# Mutating an antibody against a DUF2917 family protein

The target is a DUF2917 family protein from Betaproteobacteria.

Target sequence: MSTCREMTLRDGEILSLSHARGREITVLAGRLWITEEASNDDVWLEAGQHANLSGDGLAVIESVGASCVEIH

Starting antibody Fv, with heavy (H:) and light (L:) chains each numbered sequentially: VH: DVQLKQSGSSLVQPSQSLSVTCTVSGFSLTEYDVHWVRQSPGKGLEWLGVIYSQDATEYNAAFISRLSITKDNSKSQVFFKMNSLQARDTAIYYCARFKDLFMDGDAIDYWGQGTSVTVSS VL: DIQVTQTPSSLSASLGGKVTITCKTSQDVSNYLAWYQHKPGKGPRLLIHYASTLQPGIPSRFSGSGSGRDYSFSISNLEPEDIATYYCLQDGYVRTFGGGTKLEIK

In silico complex, binder last:
């Protein structure tokens, strides 16, 4: 198994990202729960998926299980 | 070449906020993470949080409700703000560039000079 | 959160002697554990990273070992400059410092 070289998150670990508009989150392994201040819809990402963030404010990214994540 | 230089206050009244600016040189905030650590009398070192090169932040759970770390990449500045200080928050506060154990290369470990903060009773 | 138990909390040793400090983690940290030296009035100084890799410029009398949840740090041929507080730091899951070990040399 390759070691995660991007961002390794443990179960329940939370990242905050301000000024999220235009940023892309890619899940290389694991699963993420993403919420944005300006959005009523939560986003679930699984390994191999990505999402483009569209809100002007805060995005909160929670790891469900261990995960490996890229933020562009 | 690599330096982290800190500003900030040294005496804070209870319930007030601490603001510290960490100005870095010799590296880009778009390539390296900056961490915040404090040393309190009797408790030793505590990791407080990080702002990642990708701009995301992560906080020690005990501090998340009152801690905010932001940065301005173009000014090479990282901003640390902690609210609602009490006597137990008396400490020396550091910004640092820790070794990223997932990255290639030698361990590179650089610390700011520290900001001594006393919370009066 | 990962708990890190560092022992002993203090110790006293003779010049030229050897000391060993341990850190135990509540979970396997896969050798993502570092050792720091901290002297009053200065920022912490990295000695060892990845459990056993000596930082460039650090004397070989400093050493680290261990794996999984159990890590050890030793100083041989103790010198007066080694008077300091020593900390481990796990970096496998967020970051947690050990409680520190205050070293005195007689």

All structures and binding outcomes here are computer predictions, not laboratory measurements.

## Trial 1: H:alanine 56 to glutamine, H:glutamate 58 to tyrosine

With H:Gln56 and H:Tyr58, the complex is predicted to be far less stable than the starting one. In CDR-H2, H:Ala56 and H:Glu58 both rest against target Leu15, and H:Glu58 also touches the like-charged target Glu13. The larger replacements may crowd this strand, but the variant has no reliable placement to inspect.

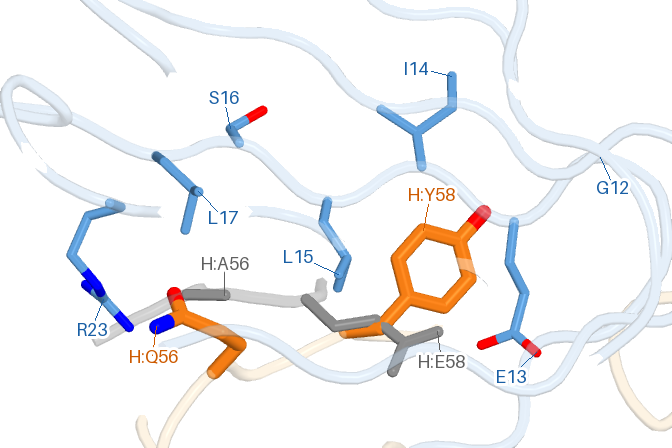
H:Ala56 to glutamine and H:Glu58 to tyrosine near target Glu13 and Leu15, with old side chains gray, new ones orange and target residues blue. The close-ups each come from a single predicted structure, whose polar contacts are dashed; the text counts only contacts that most of the models share.

## Trial 2: H:threonine 57 to valine, H:phenylalanine 102 to threonine

Prediction places H:Val57 with H:Thr102 above the starting design, and both are carried forward. H:Val57 keeps threonine's backbone-to-backbone hydrogen bond with target Ser16, and its branched side chain generally suits a strand-like conformation. In CDR-H3, H:Phe102 only grazes target Cys4, Arg5 and Thr8, and threonine makes no lasting contact. These contacts do not explain the gain.

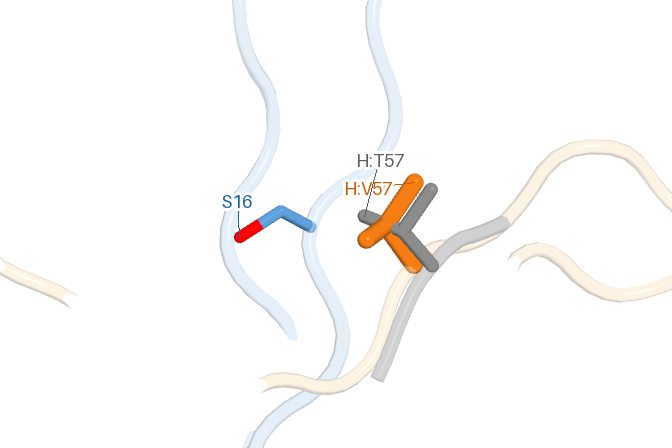
H:Thr57 to valine beside target Ser16.

## Trial 3: H:aspartate 55 to tryptophan, L:tyrosine 93 to arginine

H:Trp55 with L:Arg93 is expected to underperform the best design so far by a wide margin. No dependable complex emerges. Tryptophan cannot reproduce the salt bridge from H:Asp55 to target Arg23. In CDR-L3, L:Tyr93 lies against target Arg10, where another arginine could be repelled.

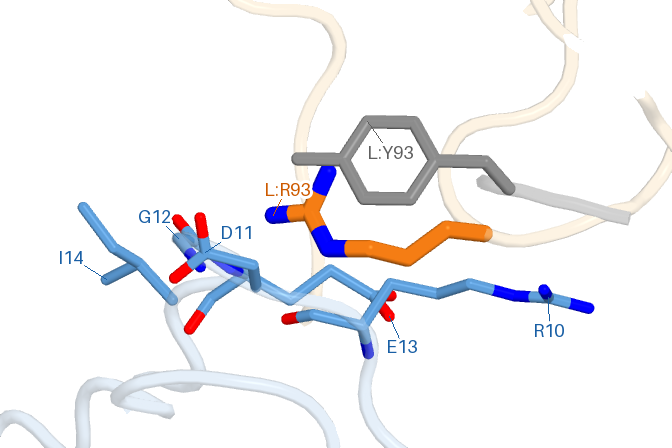
L:Tyr93 to arginine, overlaid on the earlier pose near target Arg10 and Asp11.

## Trial 4: H:glutamate 58 to aspartate, L:tyrosine 93 to aspartate

If the binder acquires H:Asp58 and L:Asp93, the modelled complex is less stable. H:Asp58 adds contact with target Leu15 but still holds a negative charge near target Glu13. L:Asp93 hardly reaches target Arg10, which the tyrosine leans against. An opposite charge may be a poor substitute for the ring's broad surface.

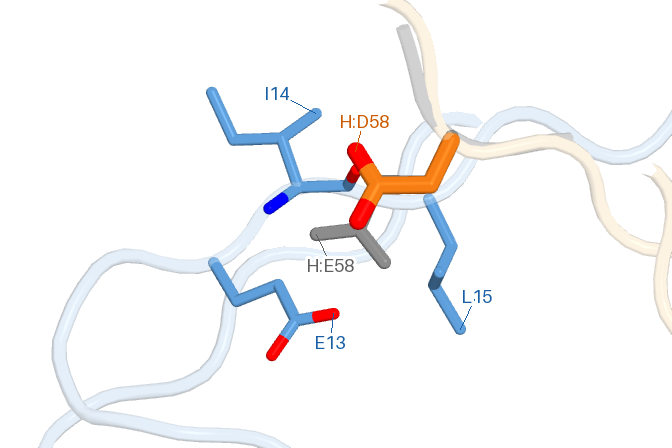
H:Glu58 to aspartate beside target Glu13, Ile14 and Leu15.

## Trial 5: H:aspartate 55 to glycine, L:tyrosine 93 to arginine

The computed ranking puts H:Gly55 with L:Arg93 far below the best design so far. Glycine removes the carboxylate that pairs with target Arg23, and arginine again replaces the ring beside target Arg10. The binding position is uncertain, and bulk at H:55 cannot be the cause this time.

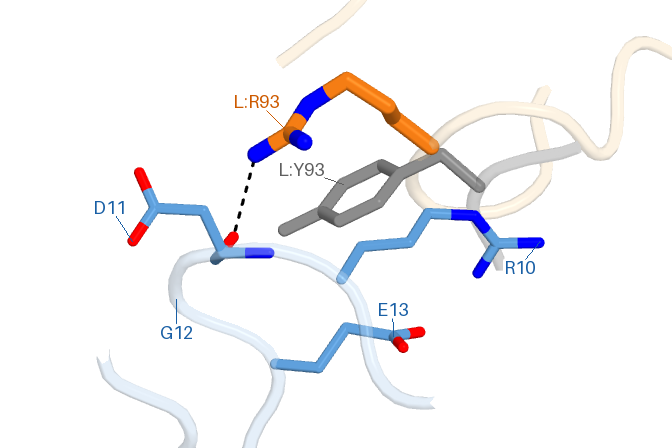
L:Tyr93 to arginine near target Arg10 and Asp11.

## Trial 6: H:alanine 56 to glutamine, L:tyrosine 93 to histidine

The pairing of H:Gln56 and L:His93 is predicted to fare far worse, with no trustworthy pose. Glutamine puts a long polar group where alanine's methyl meets target Leu15. Histidine offers target Arg10 a smaller, more polar ring than tyrosine. Either change could be responsible.

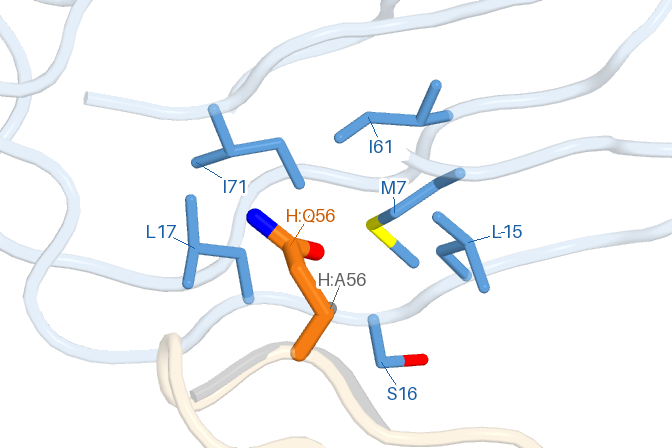
H:Ala56 to glutamine, overlaid on the earlier pose near target Leu15 and Leu17.

## Trial 7: H:valine 57 to threonine, L:valine 94 to proline

With H:Thr57 and L:Pro94, stability is expected to fall. Threonine keeps the backbone pairing with target Ser16 and adds a hydrogen bond to that backbone. Proline loses valine's faint contact with target Glu13, and the backbone hydrogen bond to target Arg10 passes from L:Gly92 to L:Asp91. Proline may reshape the loop, though the result also fits a preference for valine at H:57.

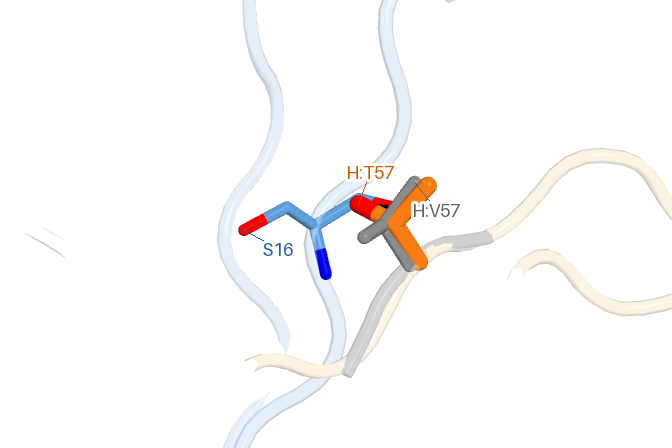
H:Val57 to threonine beside target Ser16.

## Trial 8: H:aspartate 55 to glutamine, L:glycine 92 to methionine

Modelling ranks H:Gln55 with L:Met92 far beneath the best design so far. Glutamine is polar but lacks the charge for a salt bridge with target Arg23. Methionine adds bulk where the L:Gly92 backbone hydrogen-bonds to target Arg10. With no convincing complex, both explanations remain inferences.

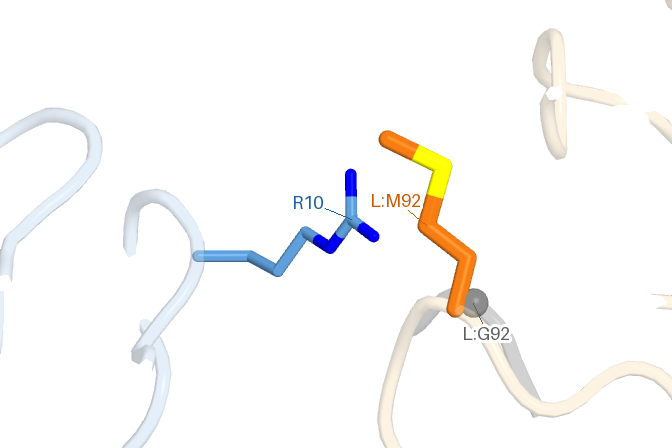
L:Gly92 to methionine, overlaid on the earlier pose beside target Arg10.

## Trial 9: H:aspartate 33 to serine, H:glutamate 58 to threonine

H:Ser33 with H:Thr58 is predicted to outperform the best design so far by a wide margin, and both are kept. Threonine removes the like charge beside target Glu13, stays in contact with it, and hydrogen-bonds to both Glu13 and the backbone of target Ile14.

Nearby, H:Tyr52 gains a hydrogen bond to target Glu13, and H:Ala56 reaches target Leu17. The backbone bond to target Arg10 moves from L:Gly92 to L:Asp91. Replacing repulsion with hydrogen bonds is a plausible cause of the gain. H:33, in CDR-H1, makes no consistent target contact before or after, but could contribute indirectly.

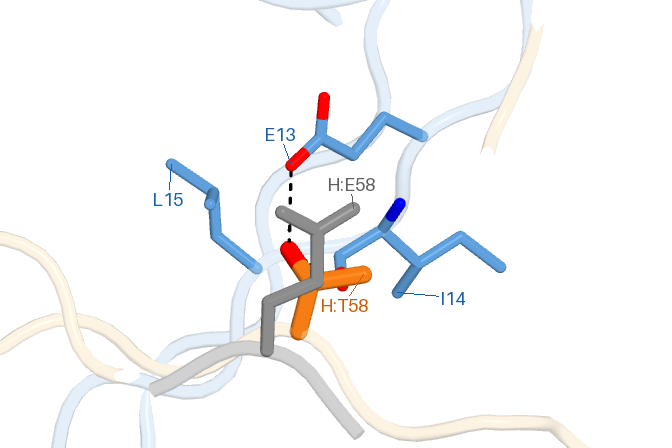
H:Glu58 to threonine beside target Glu13, Ile14 and Leu15.

## Trial 10: H:glutamine 54 to lysine, H:threonine 58 to leucine

Given H:Lys54 and H:Leu58, the predicted complex is much less stable. Lysine keeps glutamine's contact with target Ile71 and backbone bond to target Arg23, but loses target Met7. Leucine has no hydroxyl for threonine's hydrogen bonds and only brushes the strand. The binder shifts, and H:Tyr52 trades its bond to target Glu13 for one to the target Glu6 backbone.

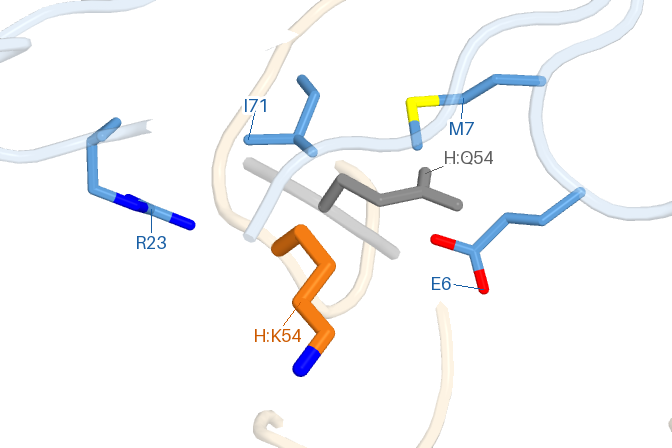
H:Gln54 to lysine among target Glu6, Met7, Arg23 and Ile71.

## Trial 11: L:glycine 92 to histidine, L:tyrosine 93 to phenylalanine

Prediction sets L:His92 with L:Phe93 about level with the best design so far, which stays unchanged. Where glycine skims target Arg10, histidine forms a backbone-to-backbone hydrogen bond with target Asp11. L:Tyr93 by now rests on that aspartate, and phenylalanine does likewise, suggesting that the ring matters more than its hydroxyl.

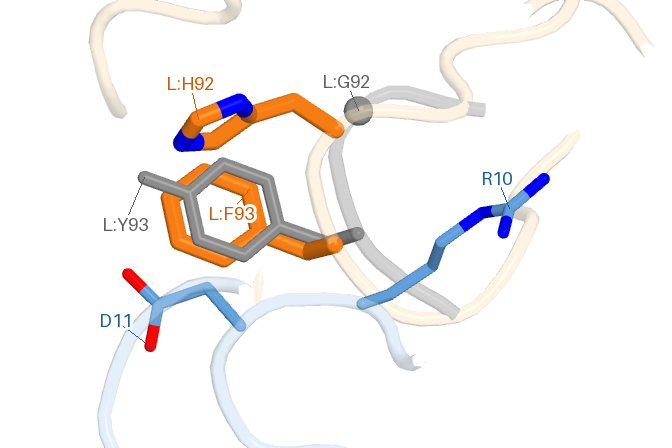
L:Gly92 to histidine and L:Tyr93 to phenylalanine beside target Arg10 and Asp11.

## Trial 12: H:tyrosine 52 to tryptophan, H:threonine 58 to asparagine

The variant with H:Trp52 and H:Asn58 is expected to trail far behind. Tryptophan keeps target Met7 and reaches Glu6, but gives up tyrosine's contact with Leu15 and hydrogen bond to Glu13. Asparagine, although polar, makes neither of threonine's hydrogen bonds. The pose moves, and L:Tyr93 leaves target Asp11. The precise geometry of these hydrogen-bonding groups probably matters.

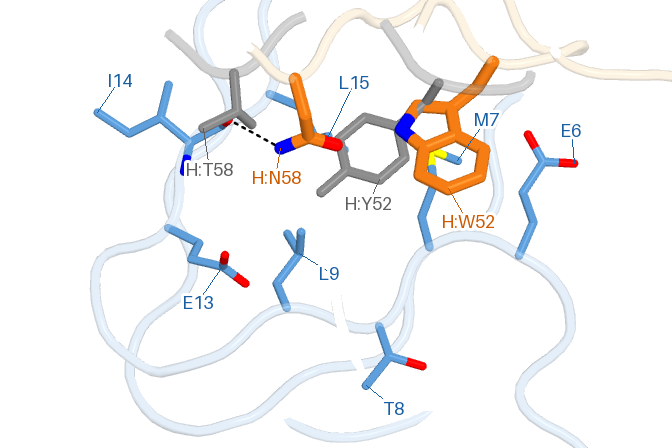
H:Tyr52 to tryptophan and H:Thr58 to asparagine near target Met7, Glu13 and Leu15.

## Trial 13: H:valine 57 to alanine, L:tyrosine 93 to aspartate

With H:Ala57 and L:Asp93, computed stability drops sharply. Alanine keeps the backbone bond to target Ser16 but lacks valine's strand-favoring branch. Aspartate puts a negative charge where the ring meets target Asp11, and makes only glancing contact with the target loop. The binder shifts, separating H:Thr58 from target Glu13 and H:Ala56 from target Leu17.

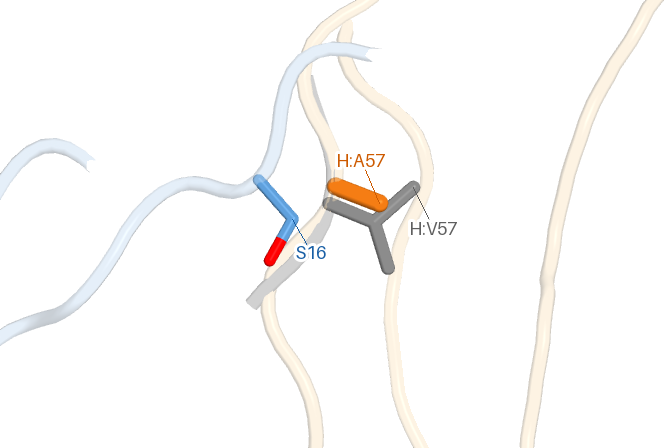
H:Val57 to alanine beside target Ser16.

## Trial 14: H:glutamine 54 to glutamate, L:arginine 95 to glutamate

Modelling places H:Glu54 with L:Glu95 above the best design so far, and both are carried forward. H:Glu54 preserves glutamine's contacts with target Met7 and Ile71 and its backbone bond to Arg23. In CDR-L3, the charge reversal turns a repulsion from target Arg10 into a salt bridge.

Target Arg10 loses its salt bridge and backbone bond with L:Asp91, but gains hydrogen bonds from H:Tyr52 and the L:Tyr93 backbone. The charge reversal is the more visible explanation, although neither mutation is tested alone.

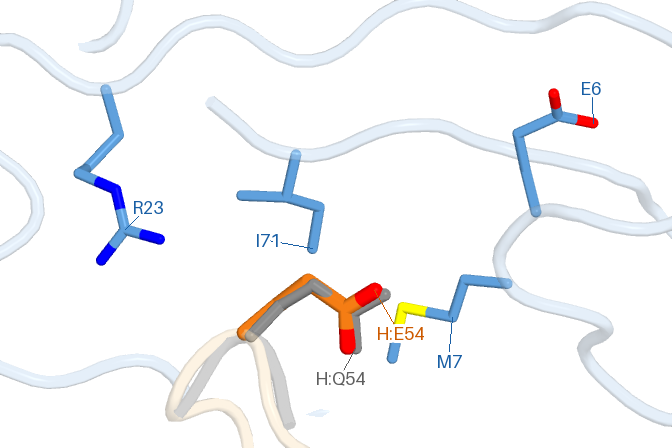
H:Gln54 to glutamate among target Glu6, Met7, Arg23 and Ile71.

## Trial 15: H:tyrosine 52 to glycine, L:tyrosine 93 to arginine

H:Gly52 with L:Arg93 is predicted to fall far short of the best design so far, and its placement is unreliable. Glycine deletes a side chain that touches target Met7 and Leu15 and hydrogen-bonds to Arg10 and Glu13. Arginine replaces the ring on target Asp11 and brings positive charge near target Arg10.

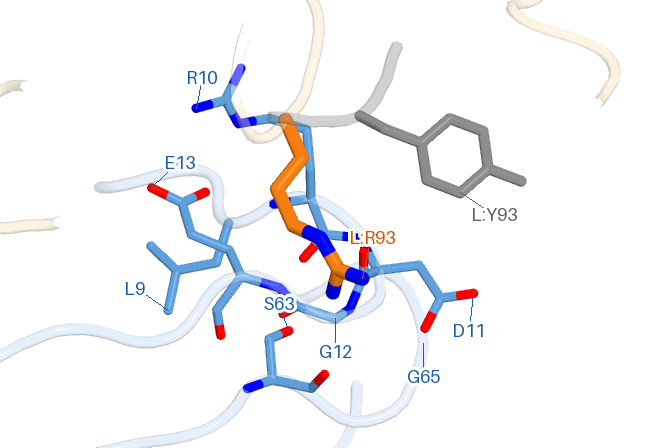
L:Tyr93 to arginine, overlaid on the earlier pose near target Arg10, Asp11 and Glu13.

## Trial 16: H:alanine 56 to glutamine, L:glutamate 95 to tyrosine

If the binder takes H:Gln56 and L:Tyr95, the complex is expected to be far less stable. No credible pose results. Glutamine probably fits poorly where alanine nestles against target Leu15 and Leu17, and uncharged tyrosine cannot keep the salt bridge to target Arg10.

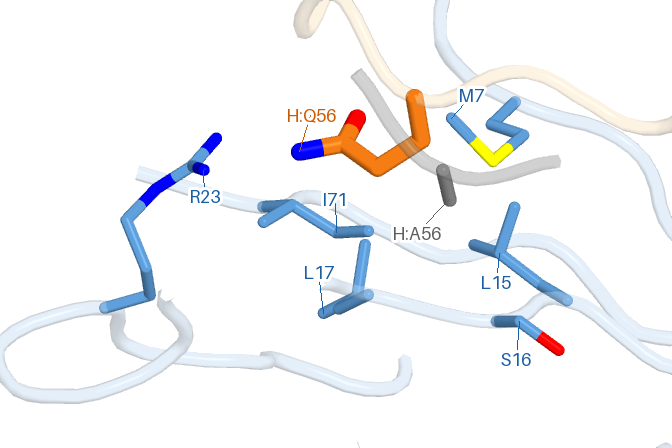
H:Ala56 to glutamine near target Leu15 and Leu17.

## Trial 17: H:aspartate 55 to phenylalanine, L:glutamate 95 to aspartate

The computed ranking leaves H:Phe55 with L:Asp95 far below the best design so far. Phenylalanine loses the salt bridge to target Arg23 and merely skims target Ser16 and Leu17. L:Asp95 keeps its bridge to target Arg10, which points toward H:55 as the cause. However, H:Tyr52 and L:Tyr93 lose their hydrogen bonds to that arginine, so the shorter acid may also contribute.

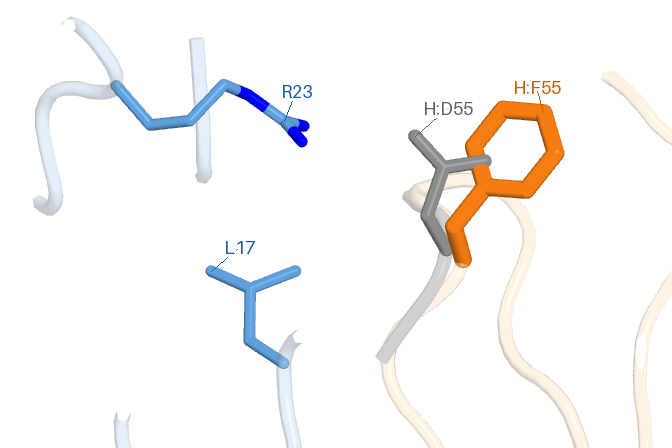
H:Asp55 to phenylalanine near target Leu17 and Arg23.

## Trial 18: H:threonine 58 to aspartate, L:aspartate 91 to glutamate

H:Asp58 with L:Glu91 is predicted to underperform severely. H:Asp58 loses threonine's hydrogen bonds and restores negative charge beside target Glu13. L:Glu91 loses aspartate's marginal contact with target Arg10. The binder shifts, H:Tyr52 loses its hydrogen bonds, and H:Glu54 approaches the like-charged target Glu6. Repulsion plausibly contributes to this rearrangement.

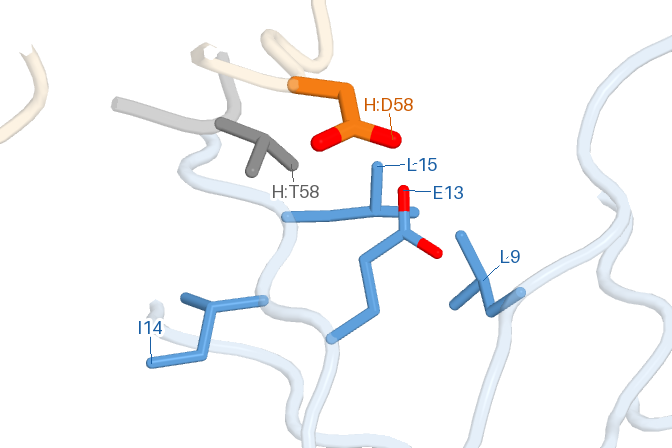
H:Thr58 to aspartate beside target Glu13, Ile14 and Leu15.

## The final design

The best design overall comes from trial 14. It carries H:Ser33, H:Glu54, H:Val57, H:Thr58, H:Thr102 and L:Glu95, and is predicted to bind far better than the starting antibody, with a confidently modelled interface.

Final sequence: VH: DVQLKQSGSSLVQPSQSLSVTCTVSGFSLTEYSVHWVRQSPGKGLEWLGVIYSEDAVTYNAAFISRLSITKDNSKSQVFFKMNSLQARDTAIYYCARFKDLTMDGDAIDYWGQGTSVTVSS VL: DIQVTQTPSSLSASLGGKVTITCKTSQDVSNYLAWYQHKPGKGPRLLIHYASTLQPGIPSRFSGSGSGRDYSFSISNLEPEDIATYYCLQDGYVETFGGGTKLEIK

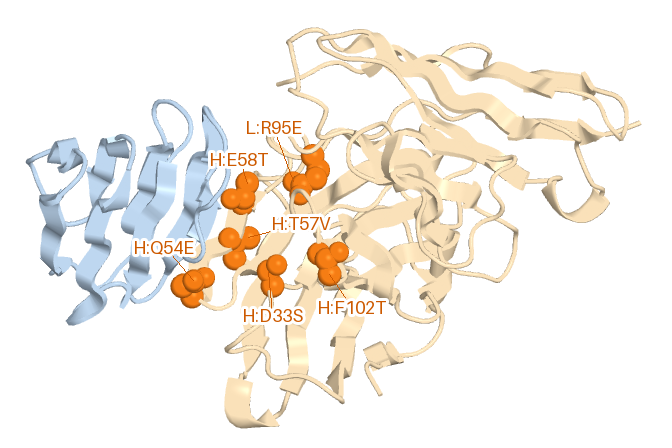
The final complex, with the target pale blue, the binder pale orange and side chains that differ from the start as orange spheres.

## What this target wants from a binder

The predictions favor CDR-H2 lying along the target strand from Glu13 to Leu17, with CDR-L3 holding the loop at Arg10 and Asp11. Because mutations come in pairs, individual preferences are inferred.

Along the strand, they favor small, nonpolar H:Ala56 against target Leu15 and Leu17, branched H:Val57 pairing its backbone with Ser16, and neutral H:Thr58 hydrogen-bonding to Glu13 and the Ile14 backbone. H:Tyr52 supplies a ring for target Met7 and Leu15 and a hydroxyl for Arg10 and Glu13. H:Glu54 covers target Met7 and Ile71.

Each of the target's two interface arginines is best met by an acid: H:Asp55 for Arg23 and L:Glu95 for Arg10. L:93 suits tyrosine or phenylalanine against target Asp11, while L:Val94 rests on target Glu13.

The predictions argue against removing either salt bridge, lengthening H:56 to glutamine, replacing H:Tyr52, or putting a charged residue at L:93. They also disfavor an acid at H:58 beside target Glu13, and a positive charge facing target Arg10.